A helical minibinder for the DUF892 family protein of Sanguibacter

The target is a DUF892 family protein from Sanguibacter, and the site on it is a surface built mostly from helices. It poses a mixed problem. A greasy strip of leucine, valine and alanine side chains offers little but shape and hydrophobicity, while around it lie arginines, a lysine, a glutamate and several small polar groups that need charge partners or hydrogen bonds. A binder must cover the strip without leaving the polar rim unsatisfied. All structures and binding effects described here are computed predictions; none has been measured.

Target sequence: MSTTIEPRLLSIYLNDHVTGATAGLQRVQRMASAYDRPSLAAALSRFEQEFTEERQWLVRTAVSLGVTRNKPKALLASVAETVGRLKLNGRAVEQSPLSPLLELEILRGAVLGKLSGWQTLEAHAAGLGLSPEQVEHLHHLQRQAVAQKDTISALLEEIRPEAFSS

Starting binder sequence, 88 residues: LIARAKYLTKNSGLSPLHQQVAYETFMQTYMYFDDNRDASDDEIEEVVDGVLRIARAYADEEGTAEAYAFYYLVRRLLRMLAAEVKAR

Modelled complex:
């Protein structure tokens, strides 16, 4: 196995996964505010906590590997886009039984993408110089991603019969 | 802190969309400070002021009572956040 890691490729990969982790967390937060079904609300609350901690670890790990992080201008641009949604005259998007089905499908795909990210980091653990503690945490994160995927699959089975109801 | 922000947005009396956007703005700023734990007090204030200017510009453009209530909620959330970040 090569011990040489191209820093530019690593930076591209990790920054892409940080972007994905941010988007996934934001999706969980939106869904938590949109849906009152108890099983879904409970799972989304747990996912928000887990995704927050996972993103924190990913960012800290990326910094330790020399990958640069977002600057204040990037935050302000993101906030401007978020607040700008209010300028669409605040029109509510009607929720339907289809909405949680589509969002859970997207979320499950995002969790699988996250799992792939953990697997890639583990595959290069030696070349990246990851500590035994970081490797152990990657194993935990992989198990957690599988559990998250399984939970989403179970939720999909619960809601799928109602998805096309009026 | 996050739980407190959720409580304040849920009990704000604002529309669901304003609640969602206020919470998302708080969370984006929270994650920024968590990503940048070495920020000085001056940098923290500068970032908070920048986010608040965006919320204030929205409220000024809309001119409605709810838009200003949204701005005041975001201001309260970010002042709470700034205090917490400075204390760590």
């Amino acid at each position: 196995m090569s011990t040489t890691i191209e820093p530019r490729l690593l930076s591209i990969y990790l920054n892409d996964h940080v972007t994905g982790a941010t988007a996934g967390l934001q999706r969980v937060q939106r869904m938590a505010s949109a849906y009152d079904r108890p099983s879904l609300a409970a799972a989304l609350s747990r996912f928000e906590q887990e995704f927050t901690e996972e993103r924190q670890w990913l960012v800290r790990t990326a910094v330790s590997l020399g990958v640069t992080r977002n600057k204040p201008k990037a935050l302000l641009a993101s906030v401007a886009e978020t607040v700008g949604r209010l300028k669409l005259n605040g029109r509510a998007v009607e929720q339907s039984p289809l909405s949680p089905l589509l969002e859970l499908e997207i979320l499950r795909g995002a969790v699988l993408g996250k799992l792939s990210g953990w697997q890639t980091l583990e595959a290069h653990a030696a070349g990246l110089g990851l500590s035994p503690e970081q490797v152990e945490h990657l194993h935990h994160l992989q198990r957690q991603a599988v559990a998250q995927k399984d939970t989403i699959s179970a939720l999909l089975e619960e809601i799928r019969p109602e998805a096309f109801s009026s | 802190l996050i739980a407190r922000a959720k409580y304040l947005t849920k009990n704000s009396g604002l529309s669901p969309l304003h609640q969602q956007v206020a919470y998302e703005t708080f969370m984006q700023t929270y994650m920024y400070f968590d990503d940048n734990r070495d920020a000085s007090d001056d940098e923290i204030e500068e970032v908070v002021d920048g986010v608040l200017r965006i919320a204030r510009a929205y409220a000024d453009e809309e001119g409605t009572a709810e838009a200003y209530a949204f701005y005041y909620l975001v201001r309260r959330l970010l002042r709470m956040l700034a205090a917490e970040v400075k204390a760590r």

The starting binder is a minibinder that uses mainly its helices 2 and 3. In its modelled complex, binder residues Val21, Ile54 and Tyr58 cover the target's hydrophobic strip around Val79, Val83 and Leu86. Binder Tyr32 rests against target Pro72 and Leu75. At the rim, binder Lys6 pairs with target Glu48, Asp34 with Arg60, Asp35 with Arg55, and Glu61 with Lys87. This design is the first baseline, and each mutant is compared with the baseline of its moment.

The first mutant carries T25I, on helix 2, where binder Thr25 touches target Val79. The substitution is predicted to be neutral, and the baseline stays. Ile25 still touches Val79, while neighbouring Val21 loses its contact with Val83. The added hydrophobic bulk probably brings little because it reaches no new target residue.

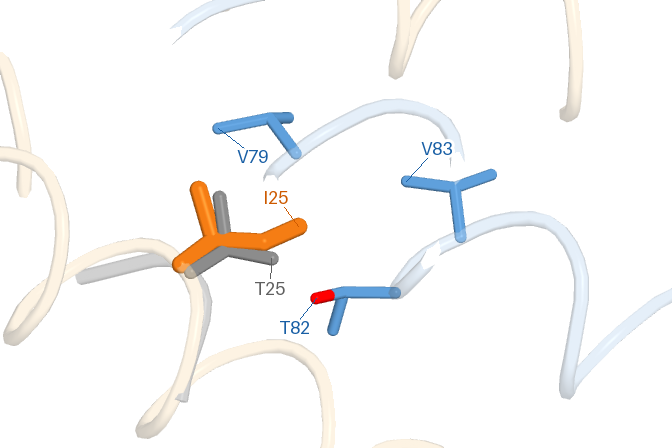
T25I, with the old side chain in gray, the new one in orange, and target residues Val79, Thr82 and Val83 in blue. Each close-up shows one of several predicted models, with close polar atoms joined by dashes; a bond that most other predictions lack is treated as absent in the text.

The next substitution is Y58F, on helix 3. Binder Tyr58 lies against target Val83, Leu86 and Lys87. Predicted affinity is essentially unchanged, so the baseline is kept. Phe58 holds the same three contacts, although binder Gln28 loses its hydrogen bond to the backbone of Val79. The aromatic ring, rather than the hydroxyl, probably does most of the work here.

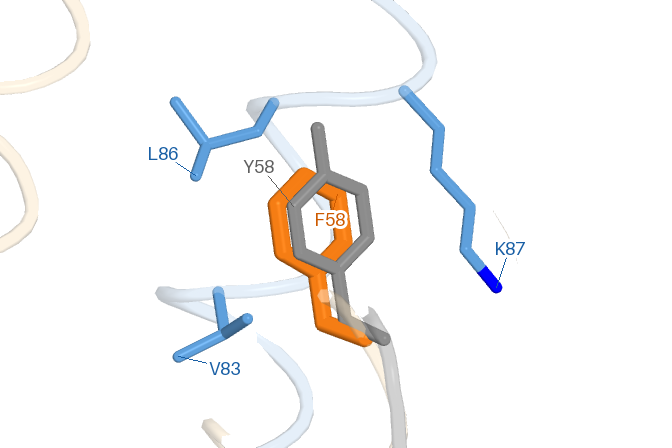
Y58F beside target residues Val83, Leu86 and Lys87.

G50L follows, also on helix 3. Binder Gly50 has no side chain and only grazes target Leu76. The mutant is expected to bind about as well as the baseline, which remains in place. Leu50 now rests on Leu76, but Gln28 again loses its hydrogen bond to the Val79 backbone. One change may offset the other.

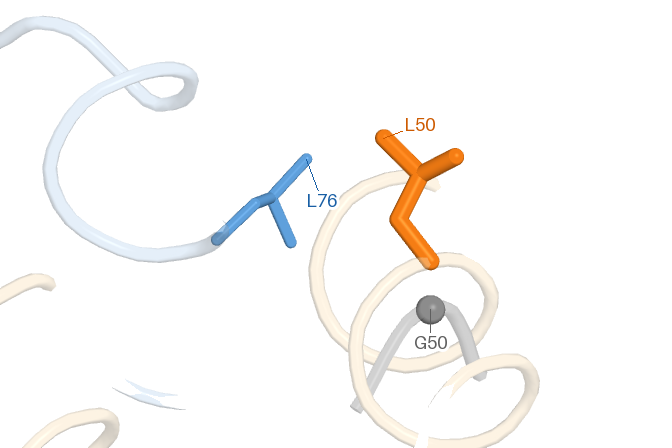
G50L beside target residue Leu76.

Another mutant combines M27S, Y32I and I54M. Binder Met27 makes slight contact with target Gln29, Tyr32 covers Pro72 and Leu75, and Ile54 sits among Leu76, Val79, Ala80 and Val83. The combination is expected to be a far weaker binder, and the baseline stands. The model no longer places the binder with confidence, so there are no new contacts to interpret. The three substitutions came together, and the blame cannot be divided among them.

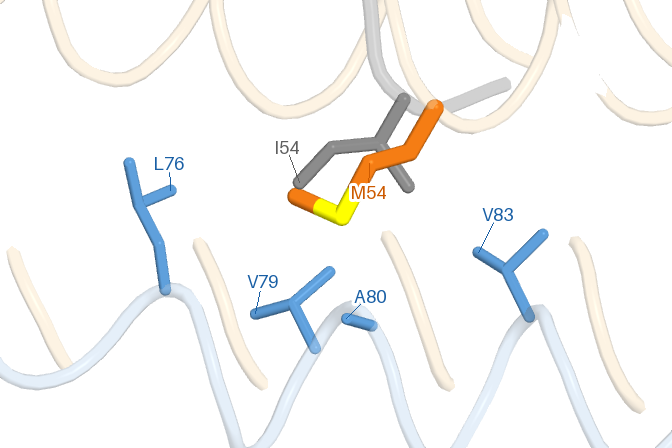
I54M, with target residues Leu76, Val79, Ala80 and Val83.

T25F returns to binder Thr25 and its contact with target Val79, this time with an aromatic ring. The substitution is predicted to be deleterious, and the baseline is retained. Phe25 reaches Thr82 and Val83 as well as Val79, while Val21 loses Val83, as it did with Ile25. The contacts do not explain the drop; the size of the ring may carry a cost that they do not show.

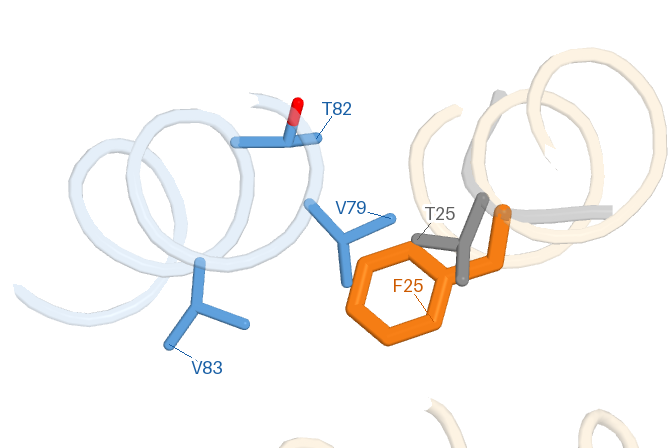
T25F beside target residues Val79, Thr82 and Val83.

E24I replaces a charged residue on helix 2. Binder Glu24 forms a salt bridge with target Arg85. The mutant is predicted to be neutral, leaving the baseline as it was. Ile24 touches Thr82 instead, and Gln28 loses its hydrogen bonds to Ser78 and to the Val79 backbone. Since all this costs so little, the salt bridge with Arg85 is probably worth little on balance.

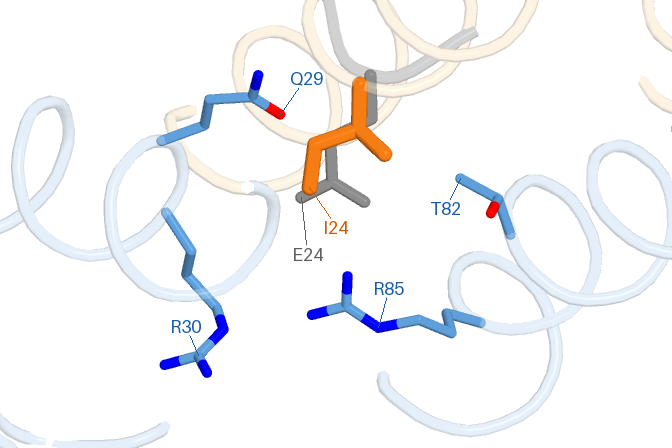
E24I, with target residues Gln29, Arg30, Thr82 and Arg85.

M27Y alters helix 2 at binder Met27, whose only contact is a slight one with target Gln29. The substitution is expected to enhance affinity, and the mutant becomes the new baseline. Tyr27 covers Leu25 and Gln29 and forms a hydrogen bond to Thr52. An aromatic side chain with a polar hydroxyl plausibly suits this spot, where hydrophobic and polar target residues meet.

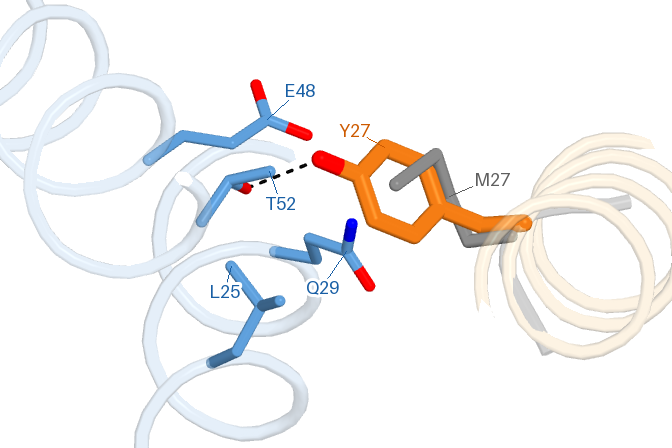
M27Y, with target residues Leu25, Gln29, Glu48 and Thr52.

Q28F comes next. Binder Gln28 hydrogen-bonds to target Ser78, Thr82 and the backbone of Val79. Predicted affinity falls, and the baseline holding Tyr27 is kept. Phe28 loses all of these hydrogen bonds and lies against Gln26, Ser78 and Thr82. It makes no contact with Val79, so the large ring gains little hydrophobic partnership for the polar contacts it gives up.

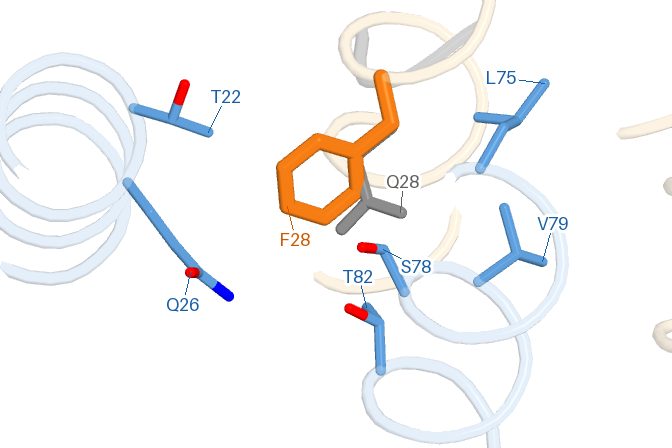
Q28F, with target residues Thr22, Gln26, Leu75, Ser78, Val79 and Thr82.

The following mutant pairs Q28L with I54L. Binder Gln28 holds the hydrogen bonds just described, and Ile54 touches target Leu76, Val79, Ala80 and Val83. The pair is expected to be a stronger binder and is carried forward as the baseline. Leu28 gives up the hydrogen bonds but covers Ser78 and Val79; Leu54 keeps its contacts except Val83. A compact nonpolar side chain beside Val79 may help, though the pair does not show which substitution matters.

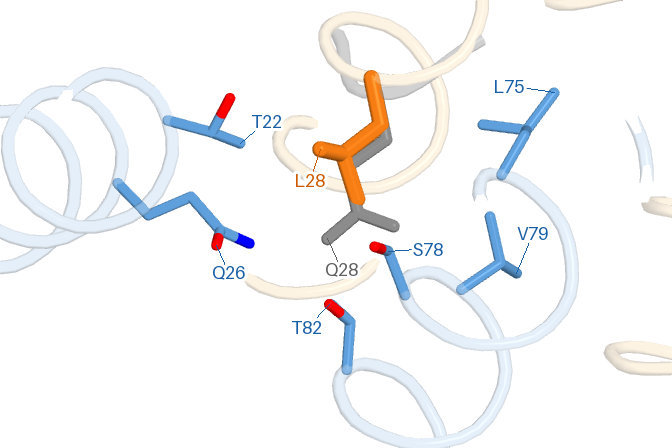
Q28L, with target residues Thr22, Gln26, Leu75, Ser78, Val79 and Thr82.

M31F and E61Q are made together. Binder Met31 touches target Leu25 and Arg55, and Glu61 forms a salt bridge with Lys87. The double mutant is predicted to be deleterious and is set aside. Phe31 adds a contact with Thr52, and Gln61 keeps a hydrogen bond to Lys87 but has no charge to offer it. Elsewhere, binder Asp34 loses its hydrogen bond to Gln56. The lost charge pairing may contribute, but the two substitutions are not separated.

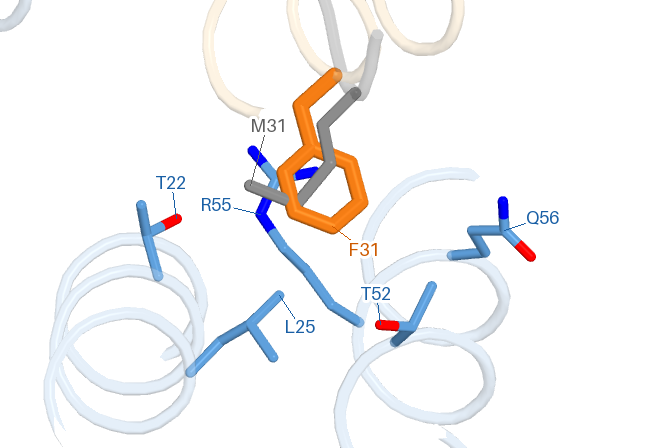
M31F, with target residues Thr22, Leu25, Thr52, Arg55 and Gln56.

V51I enlarges a helix 3 residue, binder Val51, that touches target Val79. The mutant is predicted to match the baseline, which does not change. Ile51 gains Leu75, while Leu28 loses its contact with Val79. The extra hydrophobic contact is probably cancelled by the one lost.

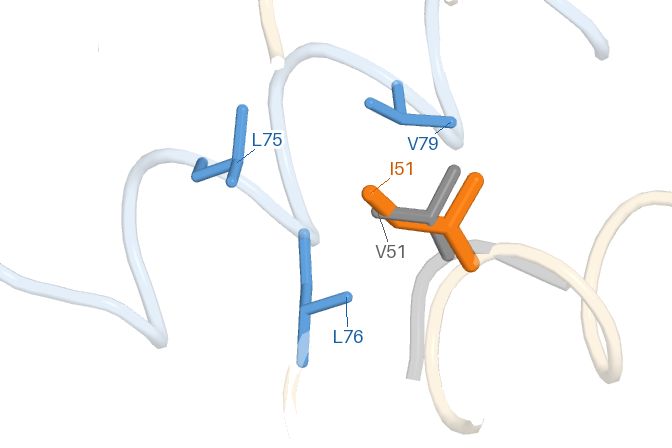
V51I beside target residues Leu75, Leu76 and Val79.

L54V trims binder Leu54, which covers target Leu76, Val79 and Ala80. Predicted affinity barely moves, and the baseline remains. Val54 gives up Leu76 and picks up Val83. One hydrophobic contact is exchanged for another, which fits the neutral result.

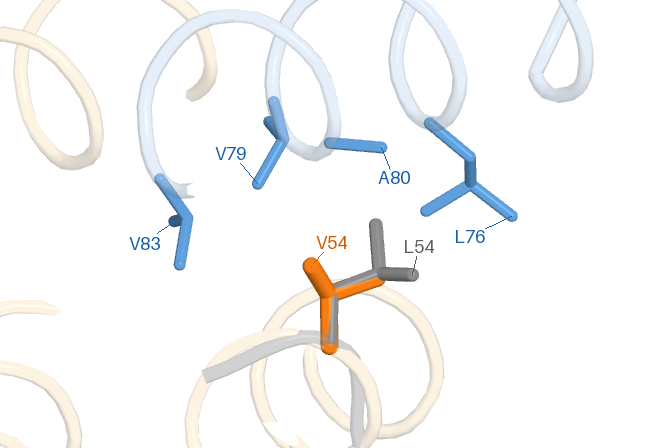
L54V, with target residues Leu76, Val79, Ala80 and Val83.

Q20N and N36Q arrive together. In the baseline, binder Gln20 lies on target Arg30 and hydrogen-bonds to Ser33, while Asn36, in a loop, grazes Asn70. The pair is expected to reduce affinity, so the baseline stays. Asn20 keeps Arg30 but loses the hydrogen bond to Ser33; Gln36 makes only slight contact with Arg69 and Asn70. The missing hydrogen bond is a possible cause, though not an isolated one.

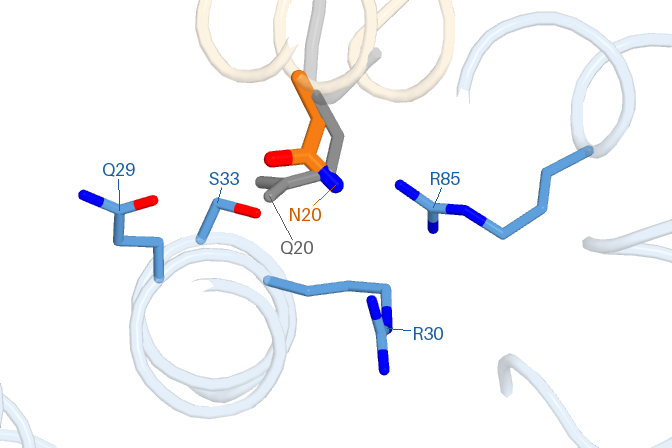
Q20N, with target residues Gln29, Arg30, Ser33 and Arg85.

Q20S, E24R and L54I form a triple mutant. Binder Gln20 has the contacts just given. Glu24 now forms salt bridges with target Arg30 and Arg85 and a hydrogen bond to Gln26, and Leu54 covers Leu76, Val79 and Ala80. Predicted affinity rises, and this mutant becomes the baseline. Ser20 keeps the hydrogen bond to Ser33, and Ile54 regains Val83. Arg24 lies on Gln26, Gln29 and Thr82 but brings its positive charge close to that of Arg30. The contacts do not show why the trio gains, or which member is responsible.

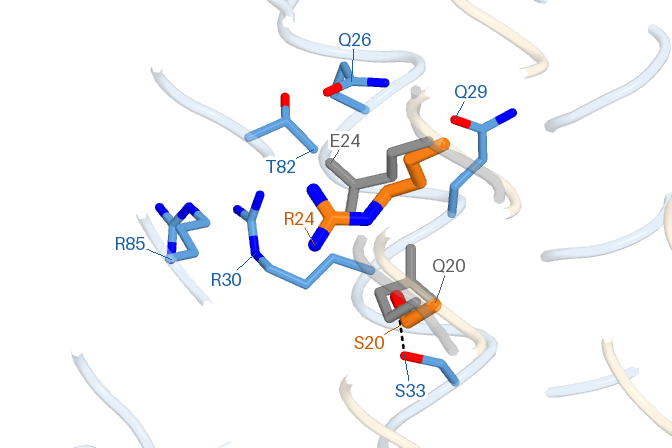
E24R and Q20S, with target residues Gln26, Gln29, Arg30, Ser33, Thr82 and Arg85.

H18Q, Y30I and D34T are combined next. Binder His18 lies on target Leu86, Tyr30 only grazes Gln56, and Asp34 touches Gln56 and hydrogen-bonds to it. The mutant is expected to be a much weaker binder, and the baseline is unchanged. Gln18 has only a slight hold on Leu86, Ile30 has no steady contact, and Thr34 touches Gln56 without the hydrogen bond. Contact is weakened at all three positions, so the loss cannot be assigned to one.

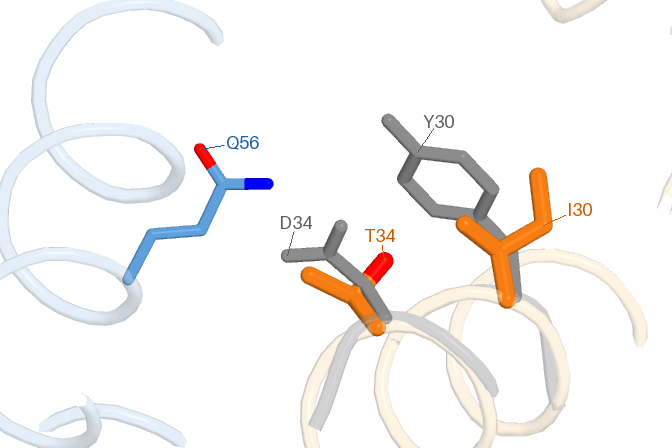
D34T and Y30I beside target residue Gln56.

Y27M and Y58H are tested as a pair. Binder Tyr27 covers target Leu25, Gln29 and Thr52 and hydrogen-bonds to Thr52; Tyr58 covers Val83, Leu86 and Lys87. Predicted affinity falls sharply, and the baseline is kept. Met27 retains only Gln29, and His58 loses Lys87. The loss of Tyr27 fits the earlier gain from M27Y, but His58, a more polar ring among hydrophobic neighbours, may share the blame.

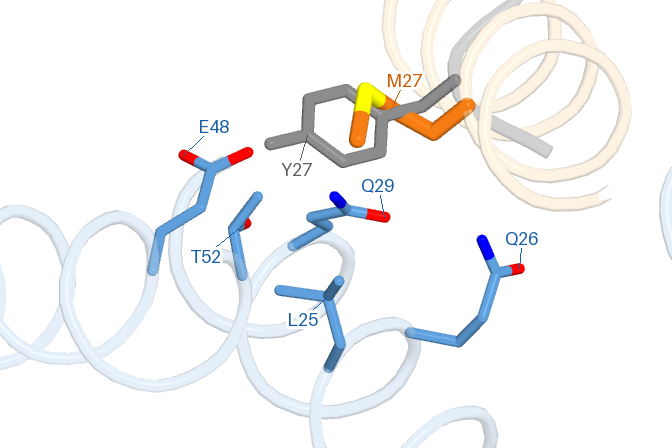
Y27M, with target residues Leu25, Gln26, Gln29, Glu48 and Thr52.

Y30W changes binder Tyr30, on helix 2, which grazes target Gln56. The substitution is predicted to be beneficial, and the mutant replaces the baseline. Trp30 now rests on Thr52. The larger aromatic surface probably lets this position take a real part in the interface.

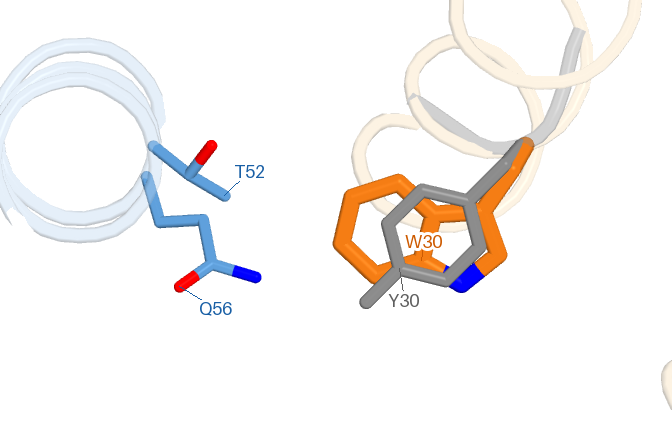
Y30W beside target residues Thr52 and Gln56.

This last mutant is the best design overall, and it is predicted to bind far more strongly than the starting binder. It differs from the start by Q20S, E24R, M27Y, Q28L and Y30W; position 54 has returned to Ile.

Final binder sequence: LIARAKYLTKNSGLSPLHQSVAYRTFYLTWMYFDDNRDASDDEIEEVVDGVLRIARAYADEEGTAEAYAFYYLVRRLLRMLAAEVKAR

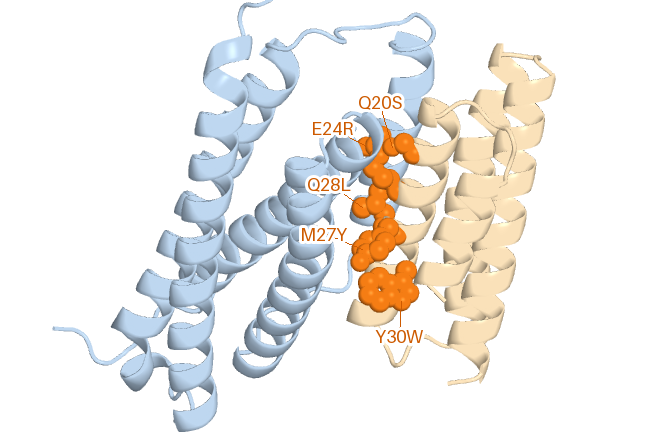
The whole complex, with the target in pale blue, the binder in pale orange, and the side chains that differ from the start as orange spheres.

What this target wants, as far as the predictions show, is a helix 2 with aromatic residues at one part of the site and compact ones at another. The clearest lessons come from single substitutions: Tyr at binder position 27, facing target Leu25, Gln29 and Thr52, and Trp at position 30, beside Thr52. Against Val79, the predictions favor modest side chains. Thr or Ile serves at position 25, where Phe is worse. At position 28, Phe is also worse, while Leu appears in a favorable pair.

On helix 3, position 54 accepts Ile, Leu or Val against the hydrophobic strip; Met there was seen only in a failed triple. Position 51 accepts Val or Ile, and position 50 Gly or Leu. Position 58 needs an aromatic ring, Tyr or Phe, and His is doubtful.

At the rim, a residue at position 20 that keeps the hydrogen bond to target Ser33 looks preferable, though only combined mutants support this. Position 24 is tolerant: Glu and Ile are equivalent, and Arg occurs in a favorable trio despite its closeness to Arg30. It seems prudent to keep His18, Met31, Tyr32, Asp34 and Glu61, since changes there appear only in weaker combinations, although none was tested alone. Lys6 and Asp35, which pair with target Glu48 and Arg55, were never varied; their charges suit their partners, but their importance remains an inference.